Student: What surface does the binder cover?

Tutor: The nanobody lies across a helical face and neighbouring loops of a PqqD family peptide modification chaperone from Nocardioides yefusunii. Structures and binding effects here all come from computation, not measurement.

Student: I'll number each chain sequentially, without an antibody scheme. Replacements are always in the binder, and the starting design is our first reference.

Target: MSNAADAPLPAAPAAGSGALSHSPDVAHTSVDPSGRHALVDLSSPSTPPRILAGPAAVIWECVDGSRDRAAVVAAVADEVGLSPDEVRDDVEGFVGELLGLGLLREGPA

Starting binder: QVQLVESGGGLVQAGGSLRLSCAASGRIRGIFIMGWFRQAPGKERESVAAIGWRSGNTHYADSVKGRFTISRDNSKNTVYLQMNSLKPEDTAVYYCAAEEWQGRGVNDYNIYWGQGTQVTVSS

A model of the two together, with the target as the first chain:
């Protein structure tokens, strides 16, 4: 829960349309069998680990290296049983936050 | 609201098997993960196994890997926990849980709990 409260959501980055991927500088591990993830930025060892749970964990898992932002929104919507319109703002906002923190990378169109 | 109804608990000899079921009903739209927790007397409730409702991805506690299998039946909105090679330390009340999201606020999701079913493994 605390990861989303650590900083305000950044403004959406300049339009990238390429595939999203987990940063190679981030180690992550499941912290229990409920699918939660602890993320550790190996390039910034003084930064505390971030815990992703619930929908945040689903979003992280849907970033598989092959999906652009729209495809991630669609994959999350499918996984949670909602429409893309119902989840788009929150998924894009959270992806933008993770991009701003360097936890995700976005490739060229 | 989501209702979860567990069944399948009981008394079994060590080495035996049980299959727990958890049927979800009500407004099941938005459920994205279901799973099983257990609580033995004097201990905290612990996660046992979970399955992504649509992905089918499974997660297990180390203490049950290789012995327990979680699965789902989409046509019945039901998840199952097949428990094989049961040990006395598996004795607990087993609770079904479901996590549900309405698509607003990444941190604003709900957890629903069943009433629990007793599993007792005698030596």

In the binder, Ala50 grazes target Pro33 and Ser34, while Val106 rests on target Pro55, Ala56, Asp90 and Phe94. Does the A50L/V106W variant hold on more tightly?

Tutor: Seemingly not; its predicted grip loosens. Leu50 settles against the same loop, but Trp106 trades target Pro55 and Ala56 for Gly93, perhaps being too bulky for valine's niche.

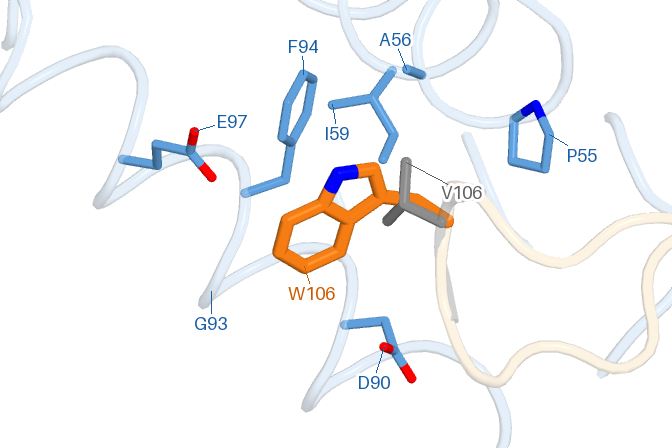
V106W near target Pro55, Ala56 and Phe94, with the old side chain gray, the new orange and target residues blue. These views use one predicted model apiece and draw its polar contacts as dashes; only those that persist from model to model count as bonds in the text.

Student: Binder Ile33 brushes target Ser34. Is I33N/V106Y, again replacing that valine, harmful or helpful?

Tutor: Neither, the predictions suggest. Asn33 hydrogen-bonds to target Ser34's backbone. Tyr106 keeps only Phe94 but bonds to target Glu97, so polar gains may offset lost packing.

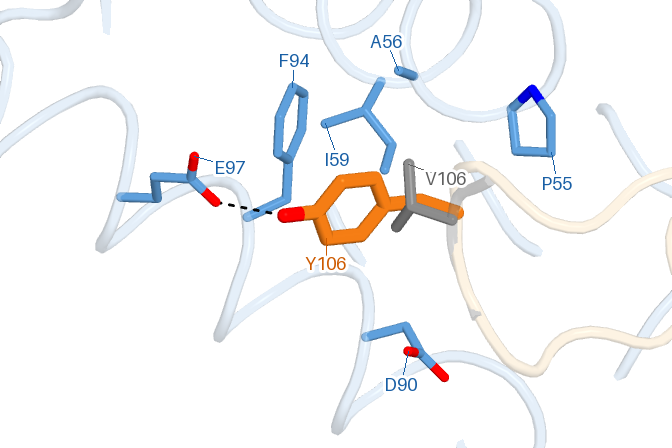
V106Y near target Phe94 and Glu97.

Student: Binder Arg104 skims target Asp90, and Ile111 has no steady partner. Is R104G/I111T neutral?

Tutor: No, it's predicted to be beneficial, and becomes the reference. Gly104's backbone bonds to target Asp90, possibly helped by glycine's flexibility. Thr111 has no steady contact, though it may contribute.

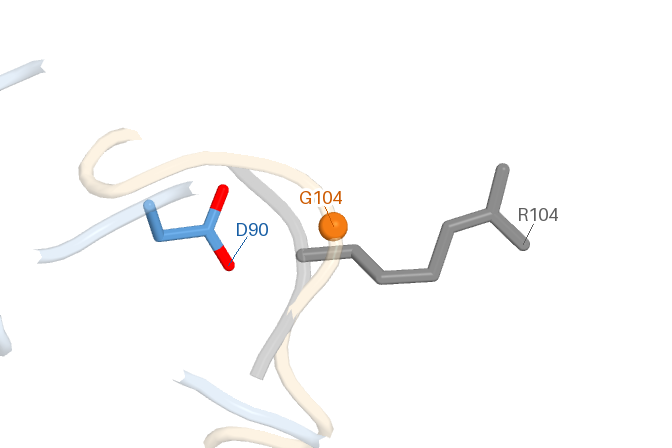
R104G beside target Asp90.

Student: Binder Gly103 lightly meets target Leu82, Glu86 and Asp90; Val106 now touches Asp90 and Phe94. True or false: G103D/V106A would favor binding.

Tutor: False; it is predicted to disfavor binding strongly. Ala106 contacts target Phe94 and bonds to Ala56 through the backbone, but Asp103 approaches target Asp90, and like charges probably repel.

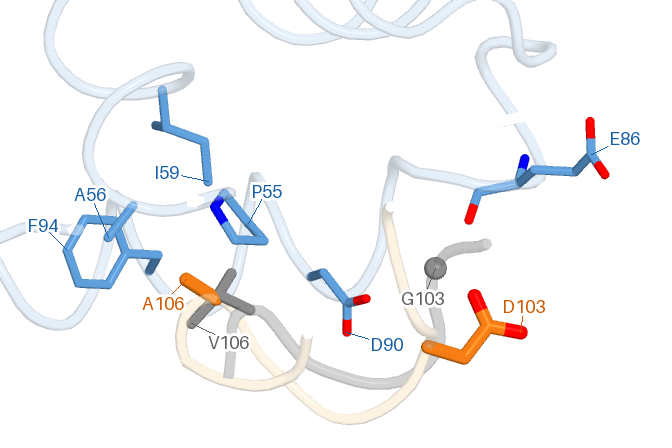
V106A and G103D near target Ala56, Asp90 and Phe94.

Student: Binder Ile33 grazes target Ser34 and Gly35; Glu99 grazes Ser34 and Gly54. Would you expect I33L/E99T to destabilise the complex?

Tutor: No, modelled stability stays about the same. Leu33 only brushes target Ser34 and Thr99 has no steady partner, so presumably little is at stake.

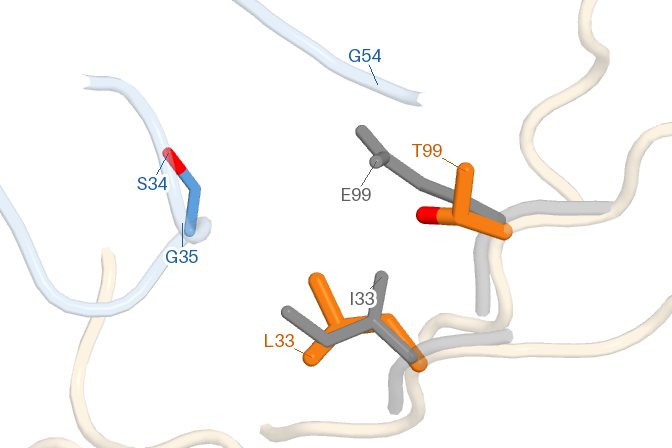
I33L and E99T near target Ser34, Gly35 and Gly54.

Student: Binder Tyr109 covers target Ala53, Gly54 and Pro55. How would binding shift with I33N/Y109R?

Tutor: It is predicted to weaken. Asn33 again bonds to target Ser34, and Arg109 keeps tyrosine's partners, but binder Phe32 loses target Pro55. That uncharged patch may prefer a ring.

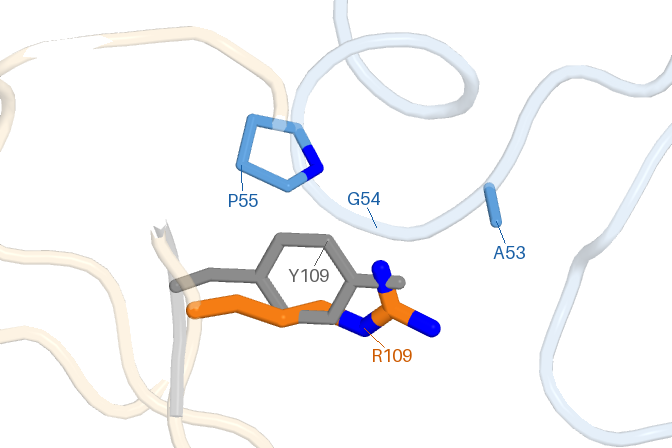
Y109R against target Ala53, Gly54 and Pro55.

Student: Binder Glu99 and Gly103 still make only glancing contacts. Does E99D/G103L hold on more tightly?

Tutor: Yes, in the prediction, making it the reference. Asp99 forms a salt bridge with target Arg36, which binder Ile33 and Phe37 now touch too. Leu103 nestles against target Leu82, Glu86 and Val87. Charge pairing and added nonpolar contact could both help.

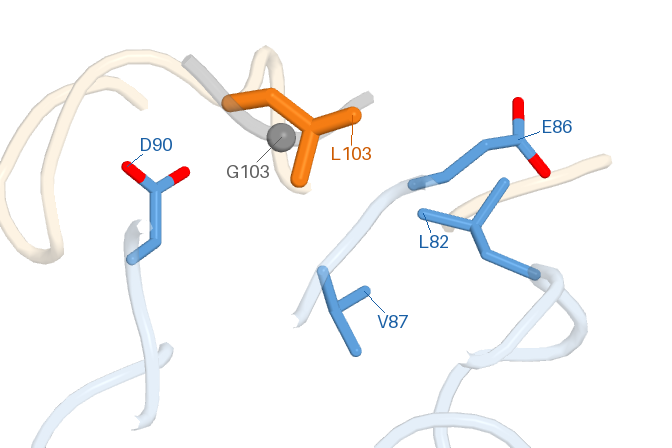
G103L among target Leu82, Glu86 and Val87.

Student: Alongside that leucine, binder Gly105 bonds through its backbone to target Asp90. Is L103T/G105L harmful or helpful?

Tutor: Harmful, as modelled. Thr103 hardly reaches leucine's partners, and Leu105 loses the bond. A side chain at 105 may disturb the turn facing target Asp90.

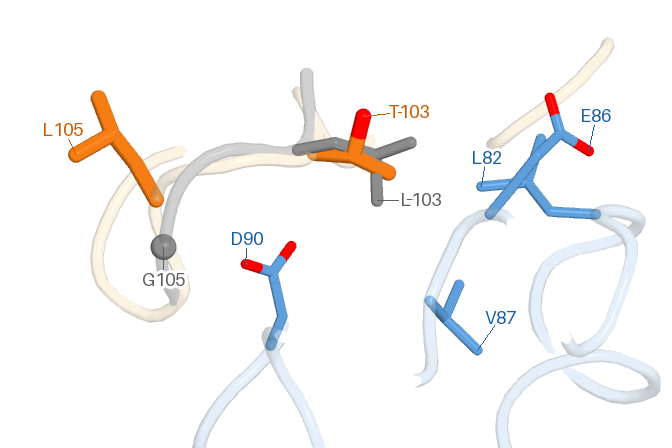
L103T and G105L near target Leu82, Val87 and Asp90.

Student: Binder Phe32 sits on target Gly54, Pro55, Val58 and Val80, and Asp99 pairs with Arg36. Is F32Y/D99E neutral?

Tutor: No, it's predicted to be detrimental. Tyr32 keeps those contacts, but Glu99 loses the salt bridge. The pairing probably needs aspartate's shorter reach, though tyrosine's hydroxyl could also cost something.

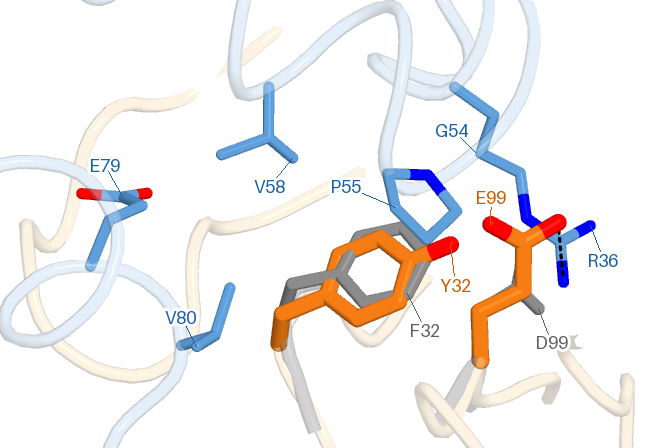
F32Y and D99E near target Arg36, Pro55, Val58 and Val80.

Student: Binder Phe32 and Tyr109 both touch target Gly54 and Pro55. True or false: F32S/Y109F would favor binding.

Tutor: False; predicted binding suffers. Phe109 retains tyrosine's contacts, whereas Ser32 only skims its surroundings, probably leaving target Val58 and Val80 poorly covered.

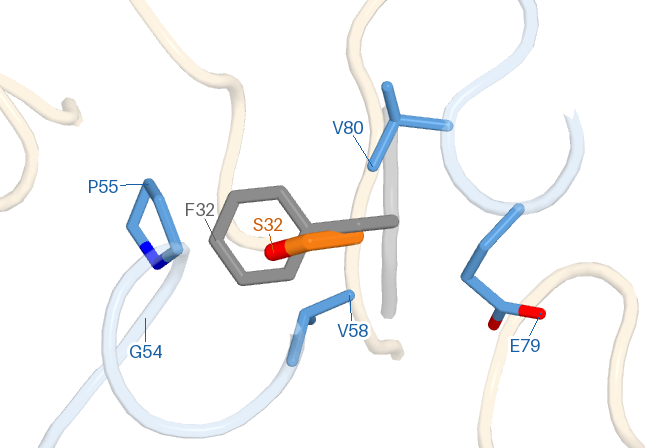
F32S near target Pro55, Val58 and Val80.

Student: Binder Gly30 shares a backbone bond with target Val80, and Gly35 brushes Arg36. Would G30R/G35S destabilise the complex?

Tutor: No, computed stability is similar. Arg30 swaps that bond for contact with target Leu82, and Ser35 bonds to target Ser34's backbone. Gains and losses may cancel.

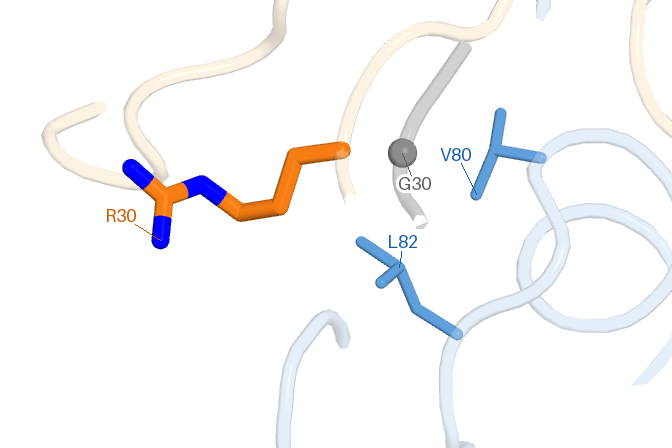
G30R near target Val80 and Leu82.

Student: Binder Gly105 holds target Asp90, and Tyr109 spans Ala53 to Pro55. How would binding shift with G105Y/Y109M?

Tutor: It is expected to weaken sharply. Tyr105 has no steady contact, and Met109 keeps only target Ala53. Two anchors seem to fail together.

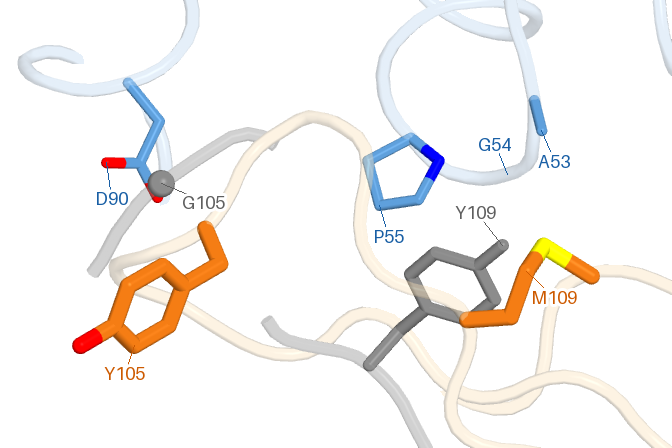
Y109M and G105Y near target Ala53, Pro55 and Asp90.

Student: Binder Arg54 leans on target Glu79. Does R54D/G105F, also replacing that glycine, hold on more tightly?

Tutor: No, its modelled grip loosens greatly. Phe105 loses the bond to target Asp90. Asp54 scarcely meets target Asp78 and Glu79, whose negative charges probably suit arginine better.

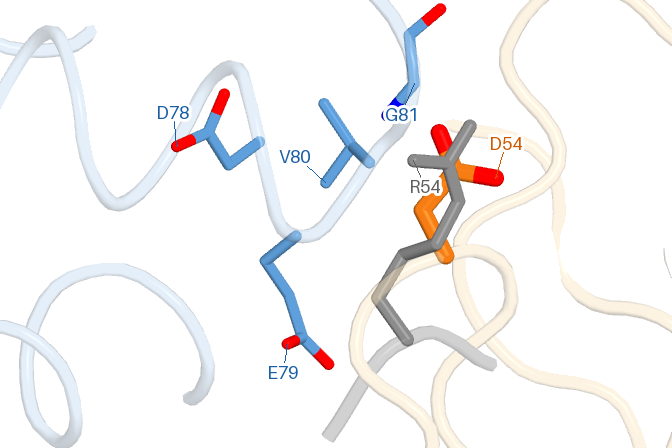
R54D near target Asp78 and Glu79.

Student: Binder Ile33 now rests on target Gly35 and Arg36; Glu100 has no steady partner. Is I33L/E100Q harmful or helpful?

Tutor: Helpful, by prediction, so it becomes the reference. Leu33 keeps those contacts, Gln100 makes no steady ones, and binder Thr111 gains a hydrogen bond to target Arg36. Shedding negative charge might suit this acidic target, but neither replacement is isolated.

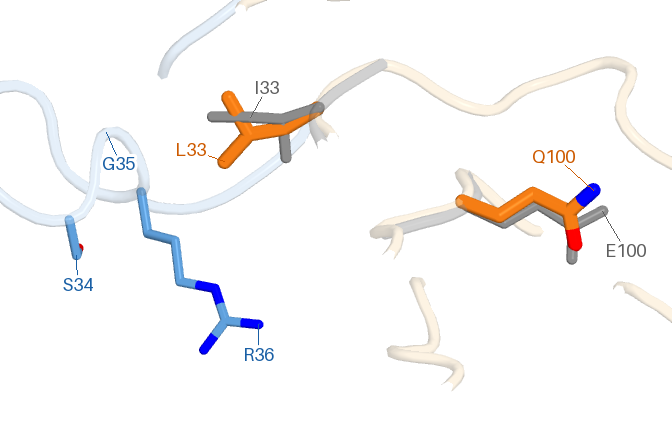
I33L and E100Q near target Gly35 and Arg36.

Student: Binder Phe32 still covers its nonpolar patch, and Ser55 bonds to target Glu79 through both backbone and side chain. Is F32T/S55H neutral?

Tutor: No, the computed effect is detrimental. Thr32 loses target Gly54, His55 keeps only the backbone bond, and binder Leu33 and Phe37 leave target Arg36. Either replacement could loosen the fit.

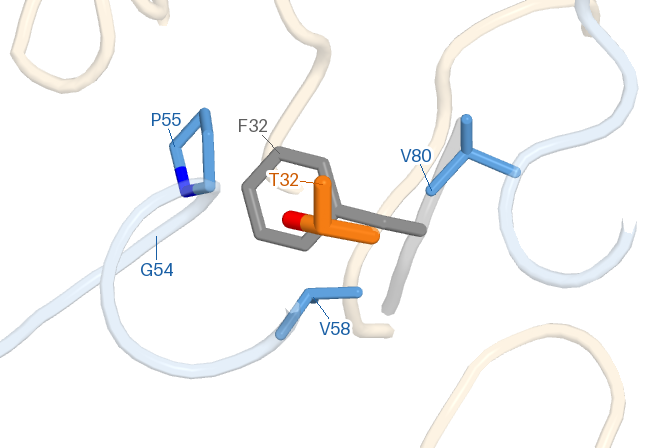
F32T near target Gly54, Pro55, Val58 and Val80.

Student: Binder Leu103 touches target Leu82 and Glu86, while Gly105 holds Asp90. True or false: L103T/G105T would favor binding.

Tutor: False; predicted binding falls steeply. Both threonines make only faint contact, and position 105 again loses its bond to target Asp90, suggesting that even a modest side chain fits poorly there.

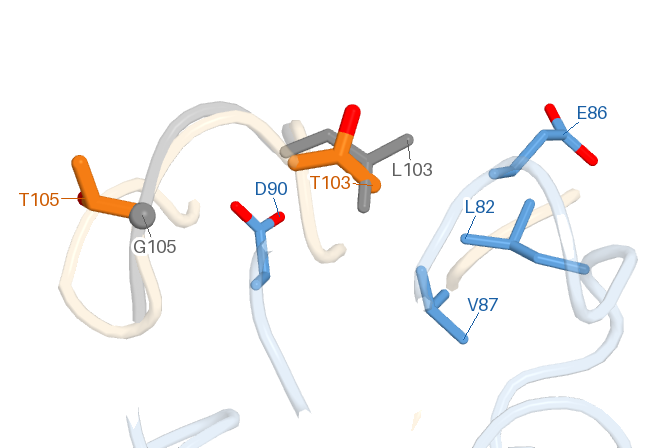
L103T and G105T near target Leu82, Glu86 and Asp90.

Student: Binder Leu33 lies against target Gly35 and Arg36, and Ala50 grazes Ser34. Would you expect L33R/A50W to destabilise the complex?

Tutor: Yes, it is likely destabilised. Trp50 contacts target Pro33 and Ser34, while Arg33 bonds to Ser34's backbone and leaves Arg36. Charge repulsion or crowding may be responsible.

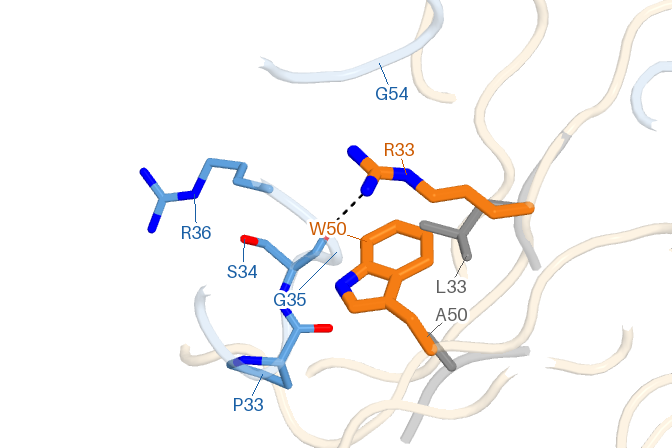
L33R and A50W near target Pro33, Ser34 and Arg36.

Student: Binder Ser55 bonds to target Glu79, and Val106 touches Pro55, Ala56 and Phe94. How would binding shift with S55D/V106G?

Tutor: It is predicted to weaken greatly. Asp55 keeps its backbone bond but puts negative charge beside target Glu79. Gly106 gives up valine's packing and takes over binder Gly105's bond to target Asp90. Repulsion and lost contact probably combine.

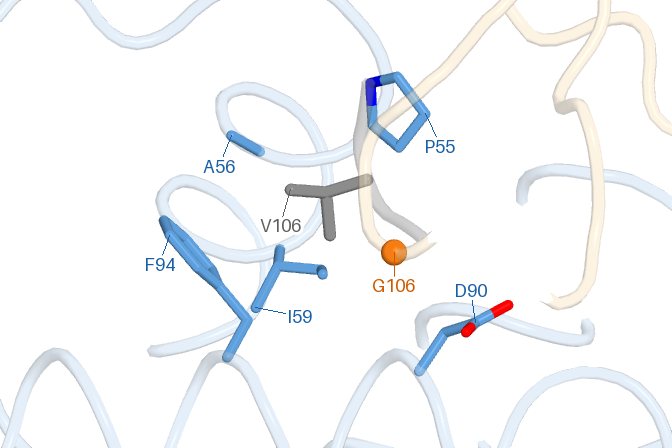
V106G near target Pro55, Ala56, Asp90 and Phe94.

Student: Binder Trp53 brushes target Glu79 and Val80; Trp101 meets Pro55, Val76, Val80, Val87 and Asp90. Does W53Q/W101M hold on more tightly?

Tutor: Seemingly not; the predicted grip loosens. Gln53's backbone bonds to target Glu79, but Met101 misses Val76, perhaps underfilling the pocket. Binder Gly104 and Thr111 also lose their hydrogen bonds.

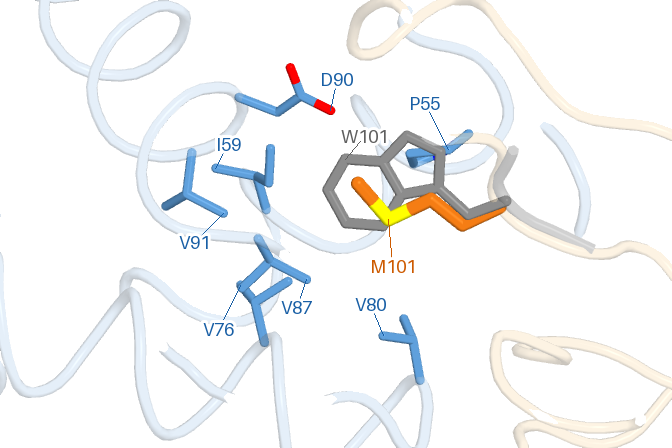
W101M among target Pro55, Val76, Val80 and Val87.

Student: Which design is best overall?

Tutor: The one carrying I33L/E99D/E100Q/G103L/R104G/I111T. Its modelled interface is confident, and it is predicted to bind far better than the start.

Final binder: QVQLVESGGGLVQAGGSLRLSCAASGRIRGIFLMGWFRQAPGKERESVAAIGWRSGNTHYADSVKGRFTISRDNSKNTVYLQMNSLKPEDTAVYYCAADQWQLGGVNDYNTYWGQGTQVTVSS

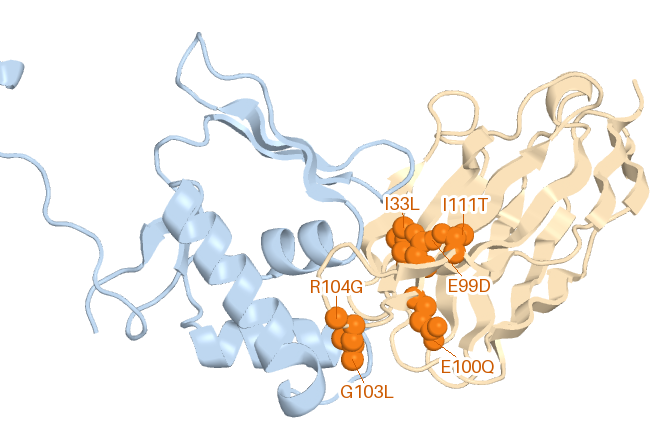
The final complex, with the target pale blue, the binder pale orange and side chains differing from the start as orange spheres.

Student: What does this target want from a binder?

Tutor: Replacements came in pairs, so individual preferences are inferences. The predictions favor aromatic rings at binder positions 32, 101 and 109, surrounding target Pro55, with the first two also covering its nearby valines. Nonpolar Leu103 suits target Leu82, and Val106 suits Ala56 and Phe94, although tyrosine there was tolerated in one pairing.

Around that core, they favor glycines at binder 104 and 105, offering backbone bonds to target Asp90. Target Arg36 is best met by binder Asp99, Thr111 and nonpolar Leu33 and Phe37. The acidic rim suits binder Arg29 at target Glu86, Arg54 at Asp78 and Ser55 at Glu79.

They disfavor aspartate at binder 54, 55 or 103, side chains at 105, bulk at 50, and loss of the core's aromatic rings.